Nanobody substitutions against a Novosphingobium (2Fe-2S)-binding protein

Target, a (2Fe-2S)-binding protein from Novosphingobium, or possibly one domain of it: MPAALAEHVEHDVAASAQVAAGTPLGVKAGAWHVVLARTEDGVVHALNDRCPHAASRLSTGRMRKGQLMCPLHGARFGVTSGHCVGAAYAPVRTFPVREDRGRVLVSVPTRPPELAEVPLF

Starting binder, a nanobody (VHH) of 119 residues: EVQLVESGGGVVQPGGSLRLSCAASGSINSDNDEAWYRQAPGKQRELVALILSDGIPLSADSVKGRFTISRVNAKDTVYLQMNSLRPEDTALYYCYMQQMGIRNFKHYWGQGTLVTVSS

Backbone model:
């Protein structure tokens, strides 16, 4: 059994040019499903591409004013914190992300995602 | 395009076993998750088991210890070994794949194979 919940590995997941401000992009980092979200200030954020409410893929939803909107019920999550805005849904896990030489690099746990961390839609 | 074809369903007594197969064809790559879902009459479709792109199997709590998903990449085939079957396992079982495309994820479903567990 993996004991490495604190251990992370960095993955090259996209070209920086693929991540337009306001348009979320779904990518894979190993077995992890990640949504990339660029805010209007140009900063890229990375979150688990799974809405905690209904397991929908957040990357297929909309992004507005630094928030990802779940495509099924419109729940909103801040891209910096992953916290639900205005409701009591559980937060979305965030991942460290950086851009380097035109590439987006995301740091995810070495452990596989659990079932509750995999989008199902 | 990917096509998924399930087989192996049938009628079995409680306590029995079945092995379902899902053969995939078409534009298959190694960067996909595959799963089995089921739908009983009058119920919503539910996840049964999922195998991650790195080969790690995950099972729903309702079937944990009884059902095992596995994959043979050389055959592009995913299996569901179902042991200790119960009447409540009666359902139409669907194979599912979610595959990362160039710019988005693609979702594929089989047509289903019927499993009936009757005393």
């Amino acid at each position: 059994m993996p004991a490495a919940l604190a251990e992370h590995v960095e993955h090259d997941v996209a070209a920086s040019a693929q991540v337009a401000a306001g348009t979320p992009l779904g990518v894979k980092a190993g077995a992890w499903h990640v949504v990339l979200a660029r805010t209007e200030d140009g900063v890229v954020h990375a979150l688990n591409d799974r809405c905690p409410h209904a397991a929908s893929r957040l990357s297929t939803g909309r992004m507005r004013k630094g928030q990802l909107m779940c495509p099924l019920h419109g729940a909103r999550f801040g891209v910096t914190s992953g916290h639900c805005v205005g409701a009591a849904y559980a937060p979305v896990r965030t991942f460290p992300v950086r851009e380097d030489r035109g590439r987006v690099l995301v740091s995810v746990p070495t452990r596989p995602p659990e079932l509750a961390e995999v989008p199902l839609f | 395009e990917v096509q998924l074809v399930e087989s192996g369903g049938g009628v079995v007594q409680p306590g029995g076993s079945l092995r379902l197969s899902c053969a995939a064809s078409g534009s298959i790559n190694s960067d996909n998750d595959e799963a089995w879902y089921r739908q009983a009459p009058g119920k919503q479709r539910e996840l049964v088991a999922l195998i991650l792109s790195d080969g790690i199997p995950l099972s729903a709590d309702s079937v944990k210890g009884r059902f095992t998903i596995s994959r043979v990449n050389a055959k592009d085939t995913v299996y569901l070994q179902m042991n200790s079957l119960r009447p409540e396992d009666t359902a139409l079982y669907y194979c599912y794949m979610q595959q990362m495309g160039i710019r988005n994820f693609k979702h594929y479903w089989g047509q289903g194979t019927l499993v009936t567990v009757s005393s």

The site on the target combines a polar patch around Lys28, His33 and Arg57 with a largely nonpolar stretch near the C terminus, from Pro112 to Phe121. The binder's CDR1 faces Lys28 and His33, its CDR2 and framework Leu47 lie mostly along the nonpolar stretch, and its CDR3 reaches both areas. Numbering is sequential along each chain and follows no antibody scheme.

All structures and effects on binding here come from computed models of the complex, and none is measured. Each design is made from, and compared with, the best design so far, called the template. Substitutions always refer to the binder.

Ser53Asp/Arg103Tyr is predicted to bind far worse than the starting template. In CDR2, Ser53 hydrogen-bonds to target Lys28, while Arg103 in CDR3 only grazes target Leu25. The variant cannot be placed reliably on the target. An aspartate near a lysine looks attractive, but it may not fit where the small hydroxyl does, and the loss cannot be assigned to either substitution alone.

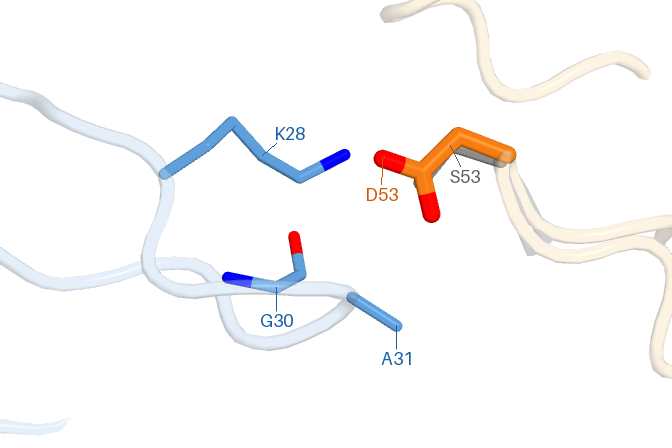
Ser53Asp near target Lys28, Gly30 and Ala31, with the variant laid onto the earlier pose, the old side chain gray, the new one orange and target residues blue. In every panel, a dashed line is a polar contact in that particular model; the discussion ignores those that don't recur across predictions.

Carrying Asp33Val, the binder is expected to interact much more weakly than the template. Asp33 in CDR1 forms a salt bridge with target Lys28 and a hydrogen bond to target His33. The valine side chain can do neither, which probably explains why the model settles on no dependable binding position.

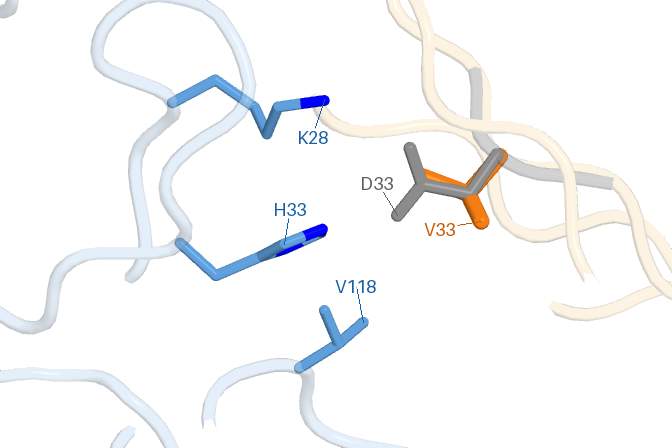
Asp33Val, superposed on the earlier pose, with target Lys28, His33 and Val118.

Here Leu52Met sharply lowers predicted binding. Leu52 in CDR2 rests against target Pro113 and Val118, and with methionine the placement of the binder becomes uncertain. Both side chains are hydrophobic, so the compact, branched shape of leucine seems to matter too.

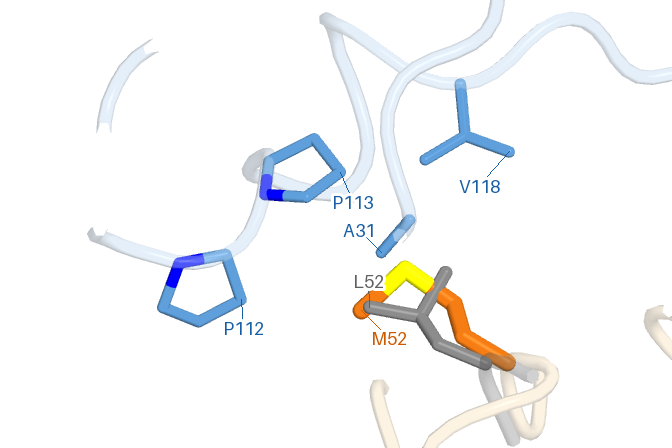
Leu52Met beside target Ala31, Pro112, Pro113 and Val118.

In silico, the affinity of the Leu52Arg variant falls far below the template's. A long, charged side chain replaces the leucine that covers target Pro113 and Val118, and no trustworthy complex emerges. Arginine probably suits this nonpolar spot in neither shape nor polarity.

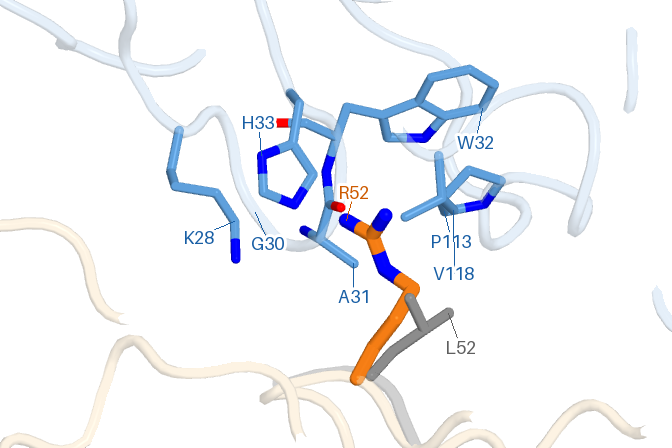
Leu52Arg, overlaid on the earlier pose, among target residues including Lys28, Ala31, Pro113 and Val118.

Once Phe105Ile is made, the modelled interaction stays about as strong as the template's. The Phe105 ring in CDR3 lies against target Lys28, His33 and Arg57, whereas isoleucine keeps only the contact with Arg57. The ring's wider reach appears dispensable, but with no gain the template keeps phenylalanine.

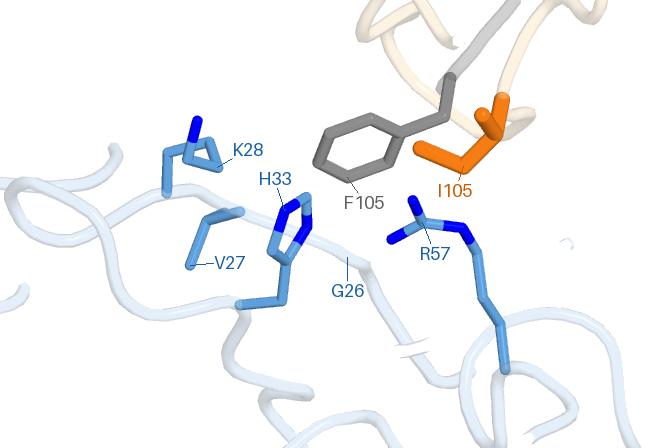
Phe105Ile with target Lys28, His33 and Arg57.

Phe105Leu probably makes a worse binder, according to the model. In place of the ring's packing on target Lys28, His33 and Arg57, there is no well-defined complex to inspect. Leucine and isoleucine have the same size and differ in branching, and the contacts do not explain why only one is tolerated.

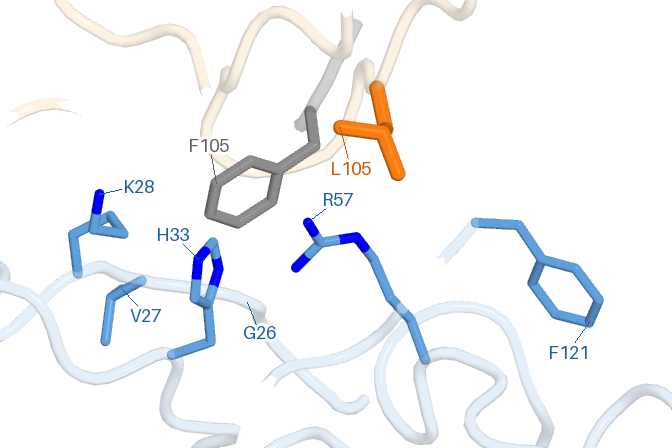
Phe105Leu near target Lys28, His33, Arg57 and Phe121.

For Gln98Asp/Met100Tyr, the prediction is better binding. In CDR3, Gln98 hydrogen-bonds to target Arg57 and the backbone of target Pro119, and Asp98 exchanges these bonds for a salt bridge with Arg57. Met100 lies against target Lys28, while Tyr100 keeps that contact and adds packing and a hydrogen bond to target His33. Elsewhere, binder Tyr96 gains contact with target Phe121, and binder Leu50 leaves target Leu115. Charge pairing and the added ring could both help, and this design does not separate them. It becomes the template.

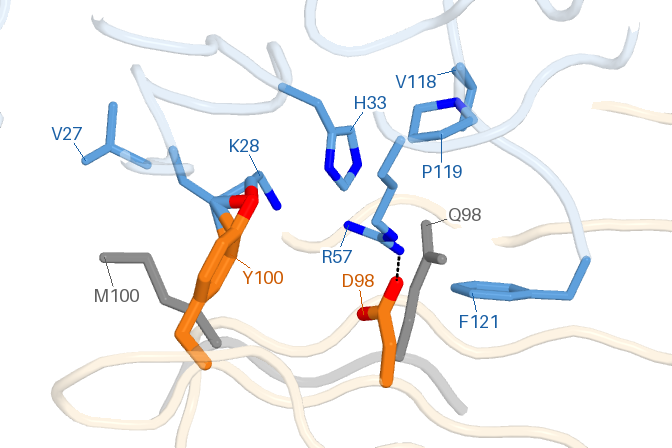
Gln98Asp/Met100Tyr with target Lys28, His33, Arg57 and Pro119.

With Asp33Glu, the binder's computed interaction is much weaker than the new template's. Glutamate retains the salt bridge to target Lys28 and the hydrogen bond to target His33, but binder Tyr100 loses its own hydrogen bond to that histidine. The extra methylene may disturb a closely fitted polar cluster even though the charge is unchanged.

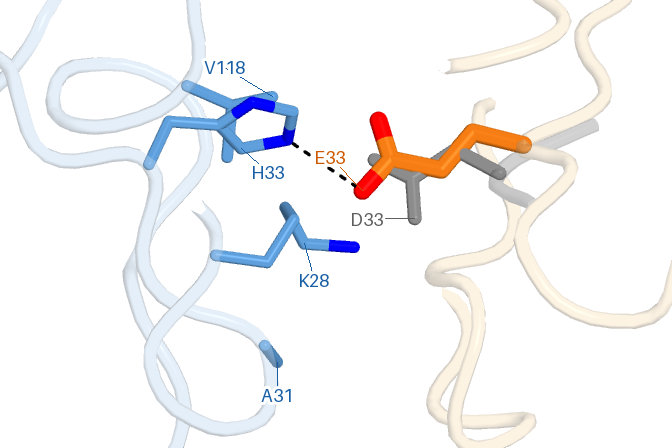
Asp33Glu beside target Lys28, Ala31, His33 and Val118.

Asp31Tyr greatly reduces predicted binding. Asp31 in CDR1 forms a salt bridge with target Lys28 in the starting complex, but in this template it only brushes the lysine, as does the tyrosine. Framework Tyr37 gains a hydrogen bond to the backbone of target Leu120. These contacts do not explain the drop, although losing a negative charge near the lysine might contribute.

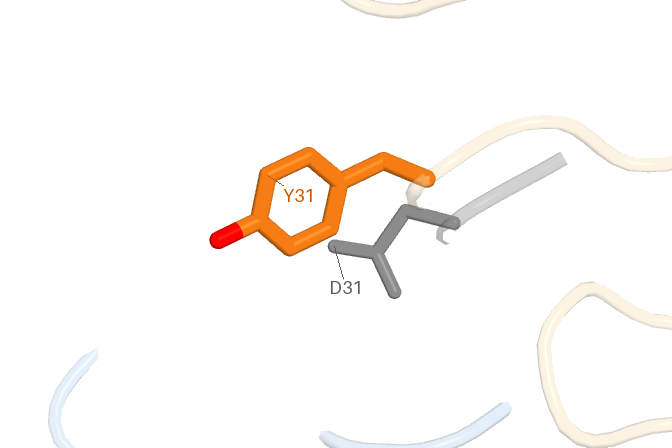
Asp31Tyr, with no target residue close enough to be drawn.

The computed affinity of the Arg103Leu variant is on par with the template's. Neither side chain makes a lasting contact with the target, so this CDR3 position probably contributes little to the interface. The template keeps arginine.

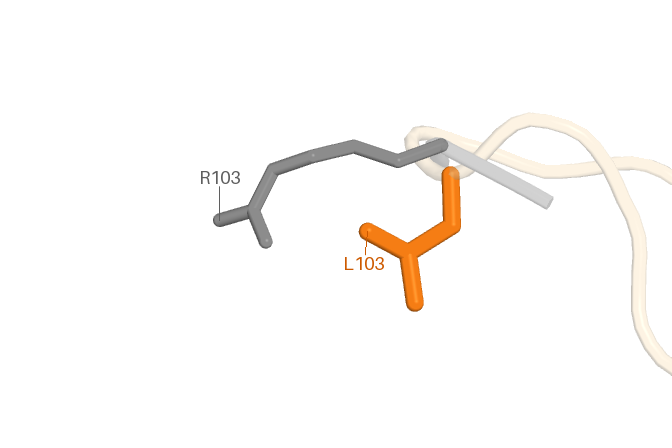
Arg103Leu, shown without target residues because none is near enough.

After Asp98Tyr/Tyr100Leu, the modelled interaction is severely undermined. The pair removes the carboxylate that binds target Arg57, along with the tyrosine that lies on target Lys28 and His33 and hydrogen-bonds to the latter. The binder has no convincing placement, and this design alone cannot show which loss matters more.

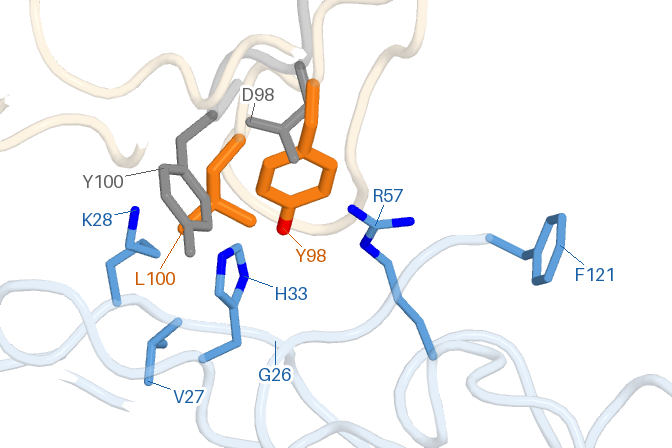
Asp98Tyr/Tyr100Leu near target Lys28, His33, Arg57 and Phe121.

Tyr100Leu on its own is probably a neutral change in predicted binding. Leucine still lies against target Lys28 but gives up the contacts with His33, while binder Phe105 picks up target Gly26. The tyrosine's ring and hydroxyl thus seem optional, although the template retains them. The comparison points to Asp98Tyr as the damaging part of the preceding pair, plausibly because a bulky neutral ring replaces the partner of Arg57.

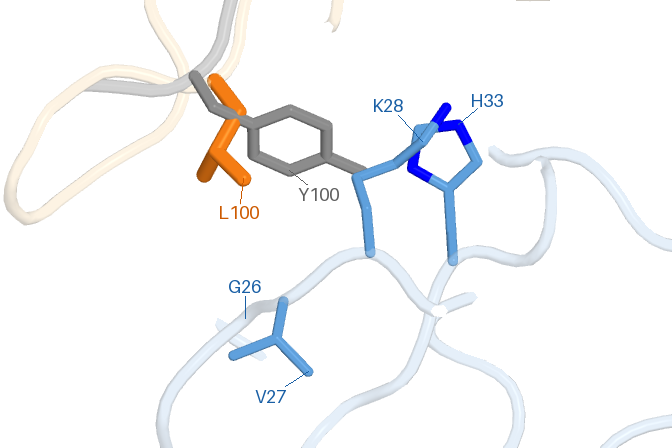
Tyr100Leu with target Gly26, Val27, Lys28 and His33.

Asp33Leu/Tyr96Leu is computed to bind far worse. Leu33 has no persistent target contact, so the aspartate's bonds to Lys28 and His33 are gone. In CDR3, Tyr96 packs against target Phe121, whereas Leu96 merely skims target Arg57. Hydrogen bonds shift as well: binder Ser53 moves from target Lys28 to the Gly30 backbone, binder Tyr100 moves from target His33 to Asp49, and binder Tyr37 reaches the target's Leu120 backbone. The loss fits the earlier results at position 33, but the share due to Tyr96Leu is unknown.

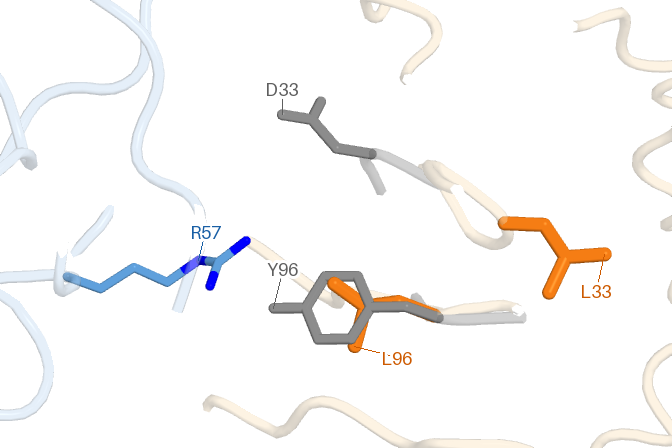
Asp33Leu/Tyr96Leu near target Arg57, with the old binder laid onto the new pose.

Carrying Leu52Thr, the binder forms a much weaker predicted interaction than the template. Leu52 here spans target Ala31 and Pro113, and the shorter, more polar threonine reaches only Ala31. Binder Tyr96 also loses target Phe121, while binder Tyr37 gains a hydrogen bond to the target's Leu120 backbone. Together with methionine and arginine, this suggests a spot that needs leucine's particular size and nonpolar shape.

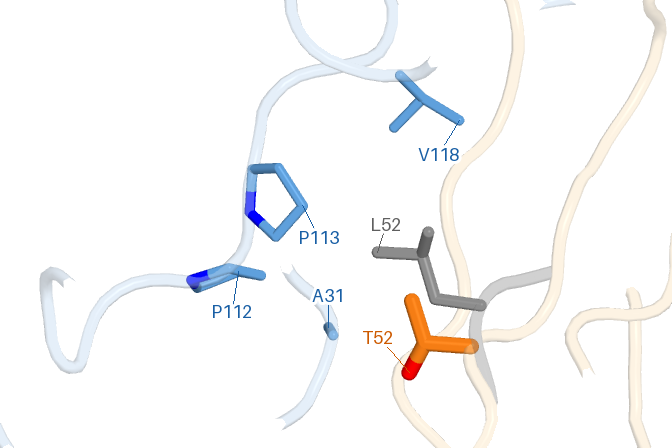
Leu52Thr beside target Ala31, Pro112, Pro113 and Val118.

Here Ile56Thr raises predicted binding. Both side chains at this CDR2 position rest on target Pro112, and with threonine, binder Asp54 also comes against target Ala31. The smaller residue keeps the beta branch and may let the loop settle closer, although the contacts change too little to establish this. The design becomes the template, with Asp98 and Tyr100 retained.

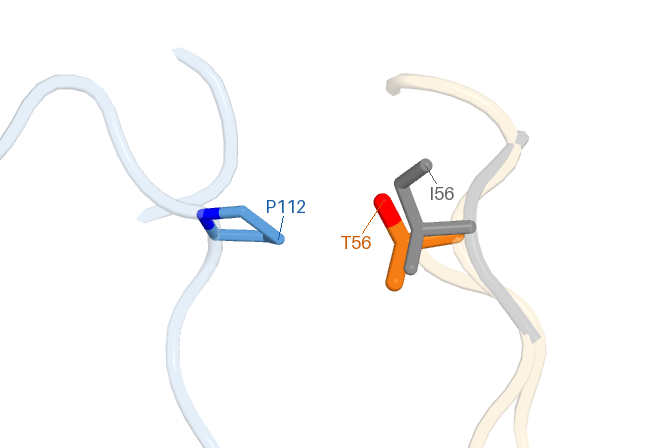
Ile56Thr against target Pro112.

In silico, the affinity of Asp33Glu declines relative to this Thr56 template. Glutamate again preserves the bonds to target Lys28 and His33, and now also packs against the histidine. The penalty is milder than on the previous template, and no lost contact explains it. Aspartate's shorter reach may simply give better geometry.

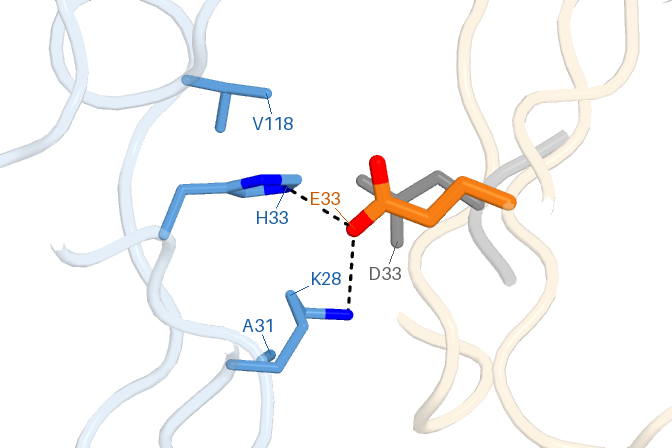
Asp33Glu in the Thr56 background, with target Lys28, Ala31, His33 and Val118.

Once Ser59Met is made, the expected strength of the interaction is preserved. Serine and methionine alike make only glancing contact with target Leu115 from this CDR2 position. Neighboring binder Leu58 adds contact with target Glu114, without evident benefit. The larger side chain seems to find little to cover, and the template keeps serine.

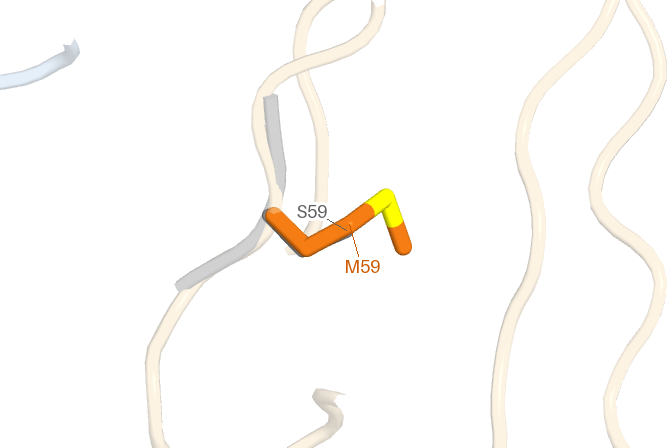
Ser59Met, with no target residue within drawing range.

Asp33Glu/Arg103Leu is probably a far worse binder, by the model's estimate. Glu33 bonds to target Lys28 and His33 and packs on the histidine, as it does alone, while position 103 stays clear of the target with either side chain. Glutamate is the likelier cause, since it is unfavorable alone and Arg103Leu is neutral on an earlier template. The contacts do not show why the pair fares worse than Asp33Glu by itself.

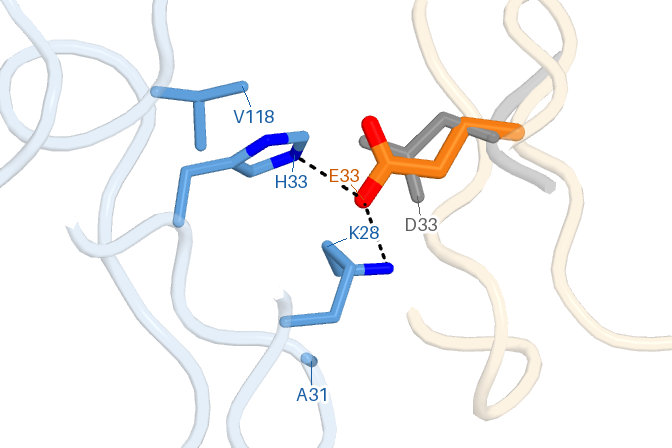
Asp33Glu from the paired design, with target Lys28, Ala31, His33 and Val118.

The best design overall is Ile56Thr/Gln98Asp/Met100Tyr, which has a confidently modelled interface and is predicted to bind far better than the starting nanobody.

Its sequence: EVQLVESGGGVVQPGGSLRLSCAASGSINSDNDEAWYRQAPGKQRELVALILSDGTPLSADSVKGRFTISRVNAKDTVYLQMNSLRPEDTALYYCYMDQYGIRNFKHYWGQGTLVTVSS

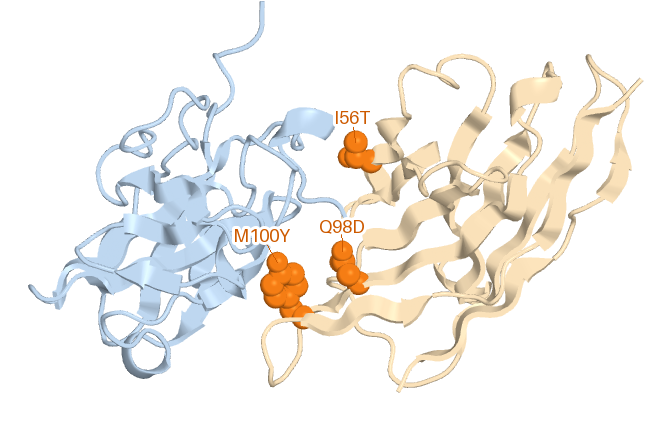
The whole final complex, with the target pale blue, the binder pale orange and the side chains that differ from the start as orange spheres.

At the target's polar patch, the predictions favor short acidic side chains on the binder. Asp33 pairs with target Lys28 and His33, and Asp98 pairs with target Arg57, although the gain from Asp98 is never tested apart from Tyr100. Binder Ser53 adds a hydrogen bond to Lys28. Position 100 packs against that lysine and accepts tyrosine or leucine, while position 105 lies on Arg57 and accepts phenylalanine or, on the starting template, isoleucine.

Along the nonpolar stretch, the predictions favor leucine at binder position 52, against target Ala31, Pro113 and Val118, and threonine over isoleucine at 56, against target Pro112. Binder Leu47, Leu50 and Leu58 between them cover target Leu115, Val118 and Leu120. Binder Tyr96, His107 and Trp109 surround target Phe121, whose backbone hydrogen-bonds to binder Tyr37. None of these supporting residues is substituted on its own.

The models argue against making binder position 33 hydrophobic or even lengthening it to glutamate, and against methionine, arginine or threonine at 52. They also disfavor tyrosine at 31, leucine at 105, the Ser53Asp/Arg103Tyr pair and, at least alongside Leu100, tyrosine at 98. Larger or more hydrophobic contact surfaces offer no predicted gain through Ser59Met or Arg103Leu, which lie at the margin of the interface.